# Fitting a nanobody to a DeoR-like helix-turn-helix protein

The nanobody covered a mostly helical surface near the amino terminus of its target, a DeoR-like protein with a helix-turn-helix domain from Bacteroidota. There, leucines formed a hydrophobic patch bordered by charged and polar side chains. All structures and outcomes described here were computed, not measured.

Target sequence: MLKGERQALILSKLQEDKKVLSSDLSMQLNVSEDTIRRDLKELASEGKLLKVHGGAIITSQNLYAYKENEIYDHDKKL

Starting nanobody: QVQLVETGGGLVQPGGSLRLSCTASGFNLSSKIRTWYRQAPGKQRELVAVIYPSGRTTNYTDSVRGRFTISRDNTKNMVYLQMNSLKPEDTAVYYCNVFLDRSWGQGTQVTVSS

The predicted pose of the binder on its target:
């Protein structure tokens, strides 16, 4: 799975569940938790999620509409 | 809570095709990201394919890209995996799931004999 596909999947699941766990992502995506941590760090630096201990949470409550091909925050909303 | 049953596995020659089905009962899964995994003997279970709720967006592990096609029928609560150009290395037990769900079915055996 390409890195961009992996990160899009993380954001899509985060939109659905409002939070994700690094251990679940690591196990289900067949990558190390270190890889997931780097993904979450990158996405957080782009303002697309908030890192927390052991995972990530949504950056803005109820401000993003889910669409399969539009599962990202292009504008930083907090 | 959700019960997932995999079917359609079997023995096939290299270059052959199989179509796997994932039957779900209980709740409607049309809003969920659906997945296929596989596990070969002595190996970790690996993600094979992902399909988003509308059925238009799909992702694949590199080893199956271009050979396997995931699809869904939300009216029947079904997910499918069309496997073409099968290789001996595709031999595994195949599982369907909802992405990040921790419960697993029994899977369906796919054997590609050379």
């Amino acid at each position: 799975m390409l890195k961009g596909e992996r990160q899009a999947l993380i954001l899509s699941k985060l939109q659905e569940d409002k939070k994700v766990l690094s251990s679940d992502l690591s196990m289900q995506l067949n990558v190390s938790e270190d890889t997931i941590r780097r993904d979450l760090k990158e996405l957080a630096s782009e303002g697309k999620l908030l890192k927390v201990h052991g995972g990530a949470i949504i950056t803005s409550q109820n401000l993003y509409a889910y669409k399969e091909n539009e599962i990202y925050d292009h504008d930083k909303k907090l | 809570q959700v019960q997932l049953v995999e079917t359609g596995g079997g023995l096939v020659q290299p270059g052959g095709s199989l179509r796997l089905s994932c039957t779900a009962s209980g709740f409607n899964l049309s809003s969920k990201i659906r997945t296929w995994y596989r596990q070969a003997p002595g190996k970790q279970r690996e993600l094979v394919a992902v399909i988003y709720p509308s059925g238009r967006t799909t992702n694949y592990t590199d080893s199956v890209r271009g050979r396997f096609t995931i699809s869904r029928d939300n009216t029947k609560n079904m997910v499918y995996l069309q496997m073409n150009s099968l290789k001996p290395e595709d031999t595994a037990v195949y599982y369907c799931n909802v992405f990040l769900d921790r419960s697993w079915g029994q899977g369906t055996q796919v054997t590609v004999s050379s």

Residues are numbered sequentially along each chain, not by an antibody scheme. In the starting model, binder residues Ile33 (CDR1), Val50 and Tyr52 (CDR2), and Phe99 (CDR3) gathered around target Leu9. Binder Lys32, Arg65 and Arg102 formed salt bridges with target Glu16, Glu5 and Asp24, respectively. Each variant was made by mutating the best nanobody so far, called the baseline, and was compared with it.

## Variant 1: Tyr52→Phe and Arg102→Lys

Tyr52 lay against target Leu9 and Ser12 and hydrogen-bonded to the Leu9 backbone, while Arg102 in CDR3 paired with target Asp24. The two conservative mutations were predicted to impair binding severely. No reliable pose emerged, and the loss of the hydroxyl could not be separated from that of the guanidinium group.

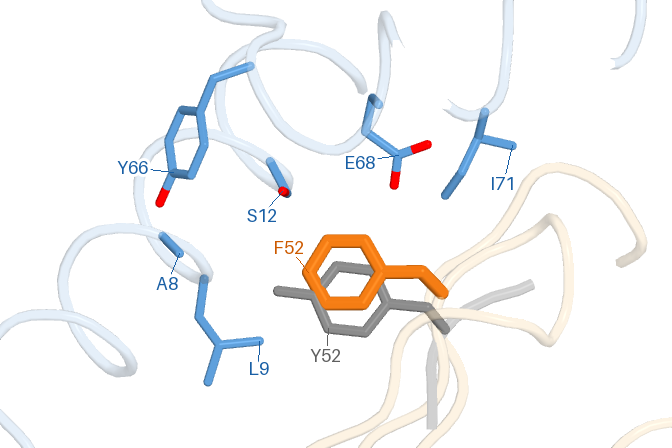
Tyr52→Phe near target Ala8, Leu9 and Ser12, with the old side chain gray, the new one orange and target residues blue. Dashes in these pictures mark polar contacts in a single prediction; the text goes by what most predictions agree on, which may be fewer bonds.

## Variant 2: Val50→Phe

Val50 rested on target Leu9. With phenylalanine there, the nanobody was predicted to bind far more weakly. Its placement was uncertain, but the ring may have been hard to accommodate among the neighbors it had in this baseline.

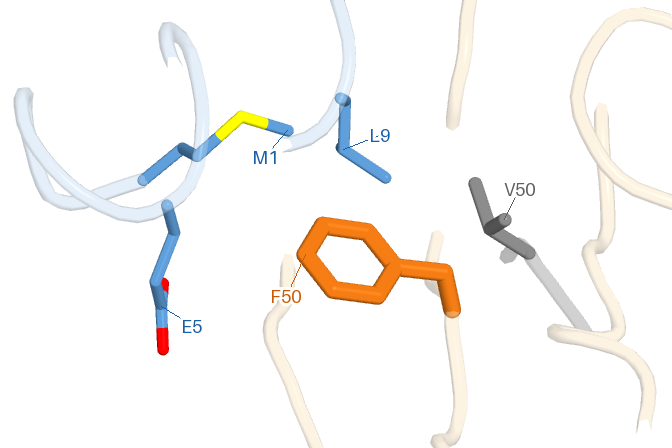
Val50→Phe beside target Met1, Glu5 and Leu9.

## Variant 3: Lys32→Leu

In CDR1, leucine replaced the lysine that paired with target Glu16. Predicted binding became much worse, and the complex could not be modelled with confidence. This baseline may have depended on the salt bridge, which an uncharged side chain cannot form.

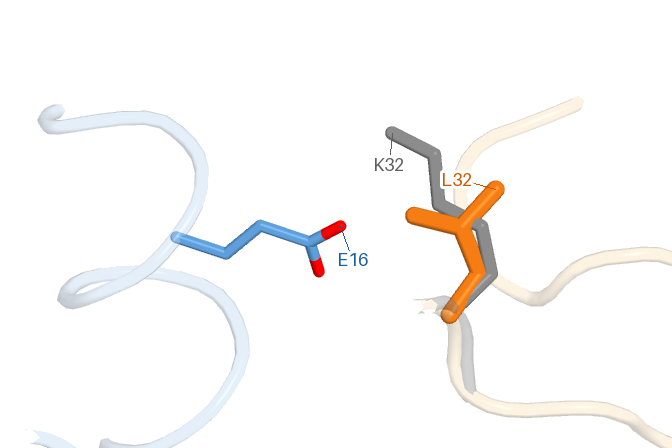
Lys32→Leu near target Glu16, overlaid on the baseline pose.

## Variant 4: Pro53→Ile

Pro53 in CDR2 had no consistent contact with the target. Isoleucine was predicted to weaken binding greatly and gave no dependable pose. Because proline restricts the backbone, it may have held the loop in shape next to binder Tyr52.

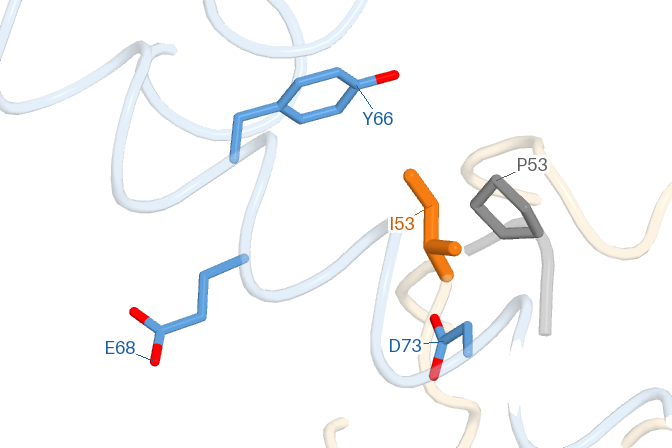
Pro53→Ile with target Tyr66, Glu68 and Asp73.

## Variant 5: Ser54→Thr and Gly55→Arg

Neither of the original CDR2 residues touched the target steadily. The variant was predicted to bind worse, with no clear placement. Glycine permits turns that other residues strain to adopt, so its loss was a possible cause, although neither mutation was tested alone.

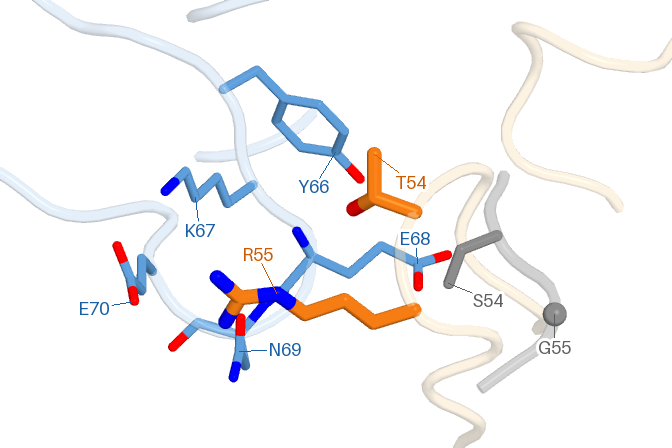
Ser54→Thr and Gly55→Arg overlaid on the baseline pose, with target residues Tyr66 through Glu70.

## Variant 6: Asp101→Ser

Asp101 in CDR3 used its backbone to hydrogen-bond with target Gln28. Serine was predicted to improve binding, and this variant became the baseline. The bond persisted, and the backbone of binder Leu100 gained one to the same glutamine. A smaller, neutral side chain may have let the loop settle more favorably.

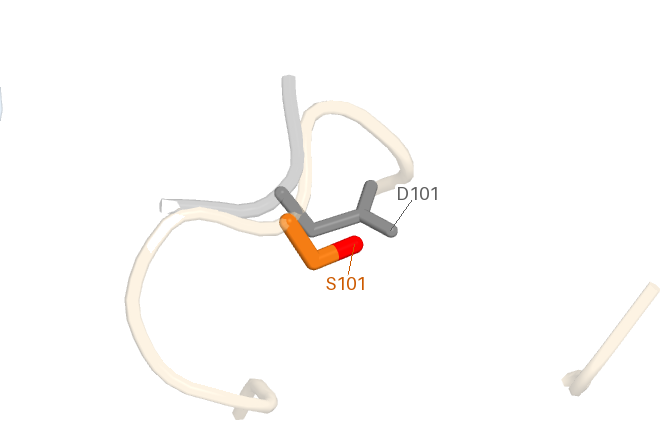
Asp101→Ser, with no target residue near enough to be drawn.

## Variant 7: Tyr52→Asp and Ser101→Glu

Tyr52 contacted target Leu9 and Ser12, and the Ser101 backbone bonded to target Gln28. Introducing both acids was predicted to impair binding sharply. No trustworthy pose resulted. A carboxylate beside the leucine patch was a plausible cost, as was the return of negative charge to position 101.

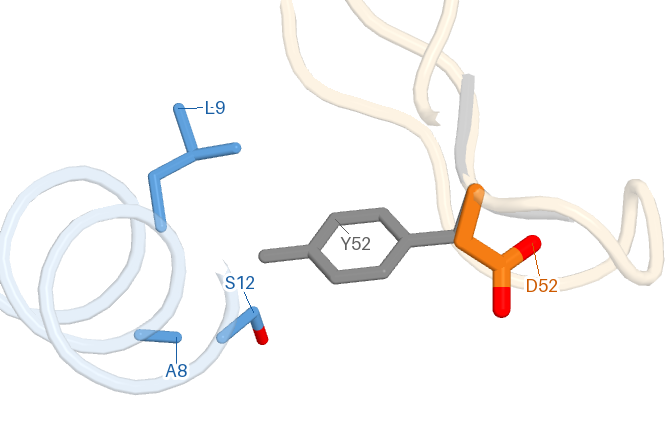
Tyr52→Asp overlaid on the baseline pose near target Ala8, Leu9 and Ser12.

## Variant 8: Thr58→Ser

Thr58 in CDR2 only grazed target Glu5. The serine variant, smaller by a methyl group, was predicted to bind more weakly. Its pose was unresolved, and the faint original contact did not explain the loss.

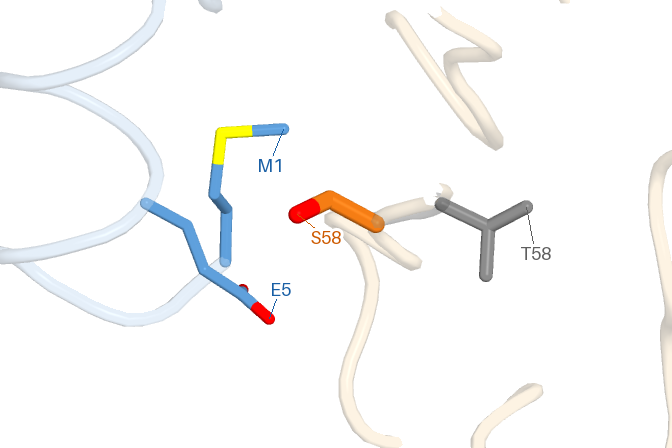
Thr58→Ser overlaid on the baseline pose near target Met1 and Glu5.

## Variant 9: Tyr52→Lys and Leu100→Pro

Tyr52 covered target Leu9 and Ser12. Leu100 in CDR3 lay against target Lys13, Asp24, Leu25 and Gln28, with a backbone hydrogen bond to the last. Much weaker binding was predicted for the double mutation, and no convincing complex formed. Lysine brought charge toward a hydrophobic surface, while proline removed a backbone hydrogen-bond donor; either could have been responsible.

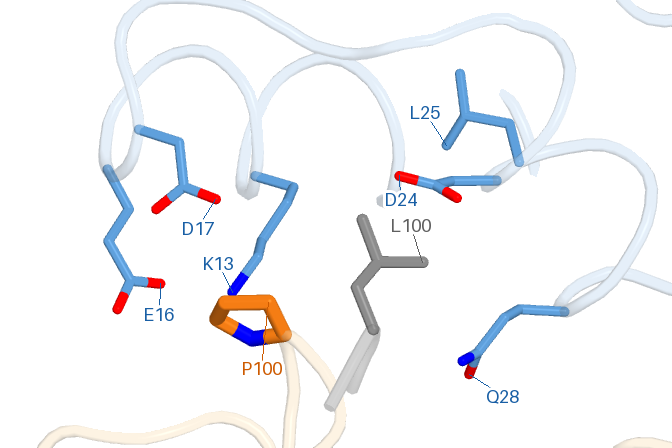
Leu100→Pro overlaid on the baseline pose among target Lys13, Asp24, Leu25 and Gln28.

## Variant 10: Tyr52→Leu and Asn59→Gly

Tyr52 met target Leu9 and Ser12, while Asn59, also in CDR2, touched and hydrogen-bonded to target Glu5. This variant was predicted to bind more tightly, and both mutations were carried forward.

Leu52 fitted against target Ala8, Leu9 and Ser12. Gly59 made little contact, but neighboring binder Tyr60 gained a backbone-to-backbone hydrogen bond with target Met1. The backbone bonds from binder positions 100 and 101 to target Gln28 disappeared. Aliphatic packing and a closer approach to the target's amino terminus may have outweighed that loss, although neither mutation could be credited alone.

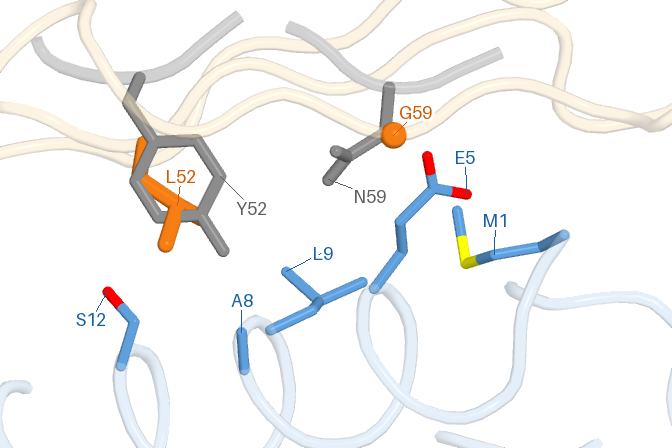
Tyr52→Leu and Asn59→Gly with target Met1, Glu5, Ala8, Leu9 and Ser12.

## Variant 11: Leu52→Asp

Leu52 sat against target Ala8, Leu9 and Ser12. Aspartate was predicted to make binding far worse. It only brushed Ser12, and binder Tyr60 lost a backbone hydrogen bond to target Glu5. Since the two side chains branch similarly, the result suggested that this site needed nonpolar character.

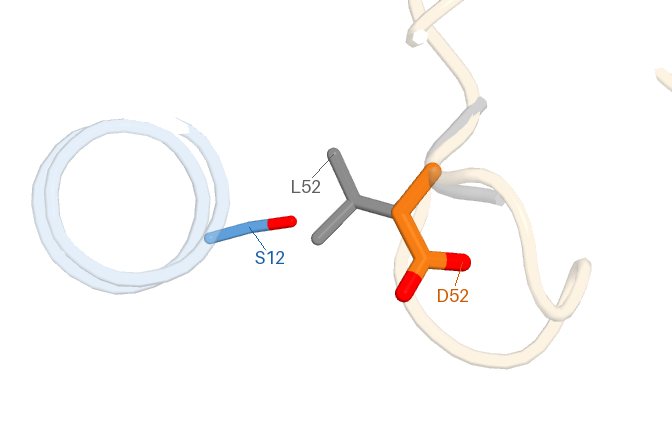
Leu52→Asp near target Ser12, with the baseline overlaid on the new pose.

## Variant 12: Lys32→Leu and Val50→Phe

Lys32 still paired with target Glu16, and Val50 still touched target Leu9. Together, the mutations were predicted to improve binding, and both entered the baseline.

Phe50 spanned target Met1, Glu5 and Leu9. Leu32 scarcely reached target Glu16, but binder Ile33 gained packing and a backbone hydrogen bond there. Binder Arg102 regained its salt bridge, while Leu52 lost contact with target Ala8 and Tyr60 its bond to target Met1. Each mutation alone had been strongly unfavorable in the starting design. The smaller residues now at 52 and 59 may have made room for the ring, or the two mutations may have depended on each other.

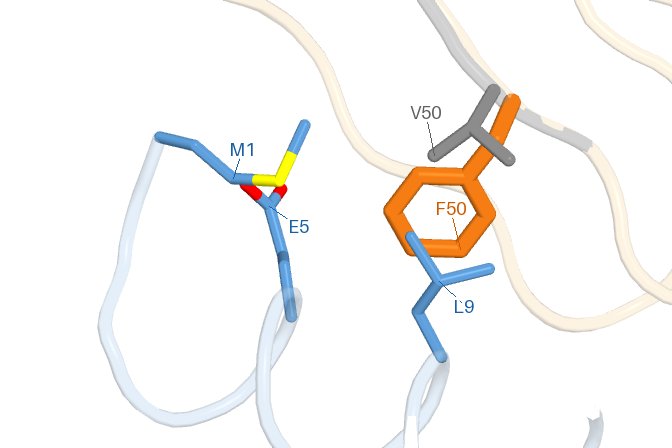
Val50→Phe with target Met1, Glu5 and Leu9.

## Variant 13: Leu32→Asn

Leu32 made only glancing contact with target Glu16. Asparagine left predicted binding essentially unchanged, so leucine stayed. Asn32 hydrogen-bonded to the glutamate, but binder Ile33 lost its packing and backbone bond there, suggesting an even trade.

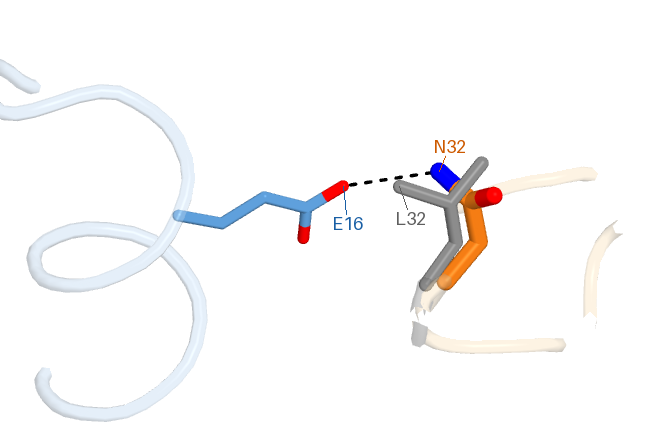
Leu32→Asn beside target Glu16.

## Variant 14: Leu52→Phe

Leu52 now contacted target Leu9 and Ser12. The phenylalanine variant was predicted to bind much more weakly. Its ring met target Ala8 and Ser12 but left Leu9, and binder Ile33 lost contacts with target Ser12, Lys13 and Glu16. The rigid ring probably shifted the fit, so hydrophobicity alone seemed insufficient.

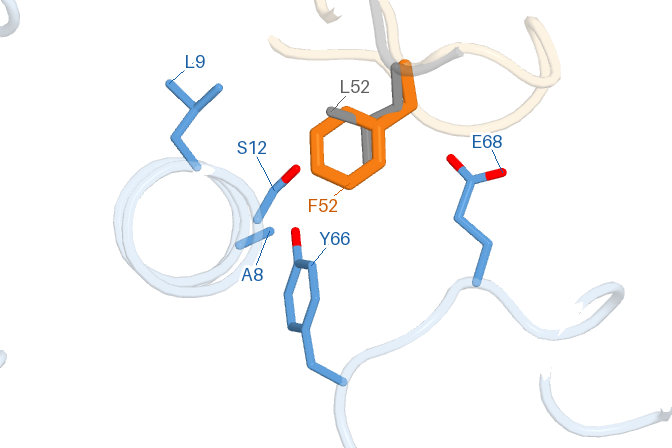
Leu52→Phe near target Ala8, Leu9 and Ser12, with the baseline overlaid on the new pose.

## Variant 15: Ile33→Tyr and Thr57→Met

Ile33 lay along target Leu9, Ser12, Lys13 and Glu16, whereas Thr57 in CDR2 just reached target Ala8. The pair was predicted to impair binding heavily, and no reliable pose was found. Crowding at the closely packed position 33 seemed the likelier cause, though methionine could not be excluded.

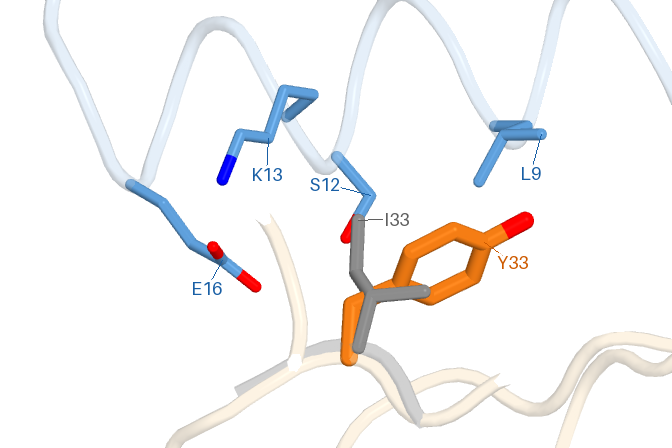
Ile33→Tyr overlaid on the baseline pose near target Leu9, Ser12, Lys13 and Glu16.

## Variant 16: Gly59→Ala and Arg102→Tyr

Gly59 skimmed target Met1 and Glu5, and Arg102 formed a salt bridge with target Asp24. The resulting nanobody was predicted to bind far worse. Ala59 pressed against target Glu5, while Tyr102 hydrogen-bonded to target Asp24 and touched Met27 and Gln28. Binder Arg45 and Phe99 lost contacts with target Asn30 and Gln28, respectively. The missing charge pair or the added methyl group may have cost more than the new contacts supplied.

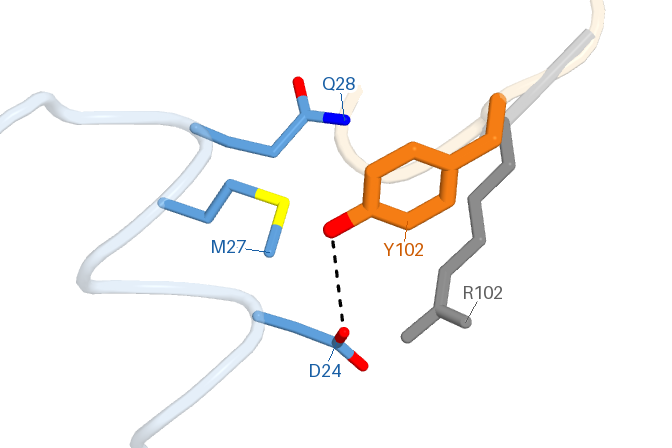
Arg102→Tyr near target Asp24, Met27 and Gln28, with the baseline overlaid on the new pose.

## Variant 17: Leu100→Ile

Leu100 rested against target Lys13, Asp24 and Gln28. Its isomer was predicted to tighten binding and was retained. Ile100 kept the first two contacts, and binder Leu32 settled onto target Glu16. However, the Arg102 salt bridge disappeared, as did hydrogen bonds from binder Tyr37 to the target Gln28 backbone and from binder Arg45 to target Asn30. These contacts did not readily explain the gain.

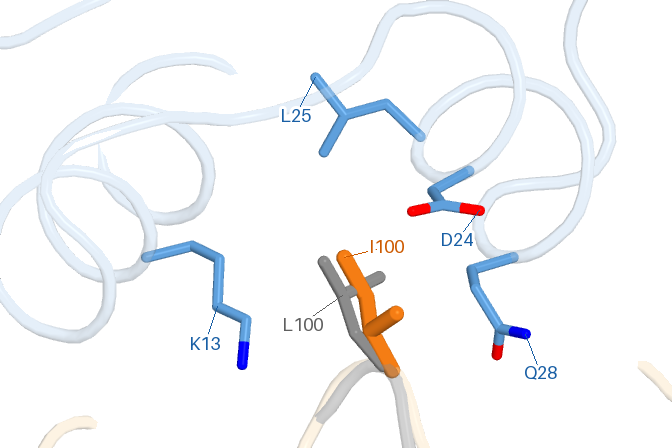
Leu100→Ile near target Lys13, Asp24, Leu25 and Gln28, with the baseline overlaid on the new pose.

## The final design and the target's preferences

Variant 17 was the best overall, with a confidently modelled interface and far better predicted binding than the start. It carried Lys32→Leu, Val50→Phe, Tyr52→Leu, Asn59→Gly, Leu100→Ile and Asp101→Ser.

Final nanobody: QVQLVETGGGLVQPGGSLRLSCTASGFNLSSLIRTWYRQAPGKQRELVAFILPSGRTTGYTDSVRGRFTISRDNTKNMVYLQMNSLKPEDTAVYYCNVFISRSWGQGTQVTVSS

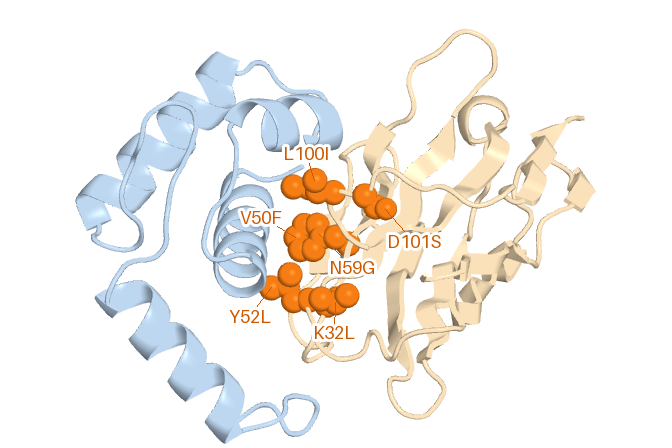
The final complex, with the target pale blue, the binder pale orange and side chains that differ from the start as orange spheres.

The predictions favored a hydrophobic cluster around target Leu9, built from aliphatic Ile33 and Leu52 and aromatic Phe50 and Phe99 on the binder. Phe99 also reached target Leu25 and Leu29, and binder Ile100 covered target Lys13 and Asp24. Polar framework contacts lined the edges, with binder Tyr37 bonding to target Gln28, Tyr60 and Arg65 to target Glu5, and Asp62 to target Met1.

Elsewhere on the binder, the models favored serine at 101 and, together with Leu52, glycine at 59. Position 32 eventually accepted leucine or asparagine, but Leu32 and Phe50 helped only as a pair in the remodelled background. The predictions argued against charge or phenylalanine at 52 and against disturbing Pro53 or Thr58. Less certainly, because the mutations came in pairs, they disfavored a bulky ring at 33, proline at 100 and replacement of Gly55 or Arg102.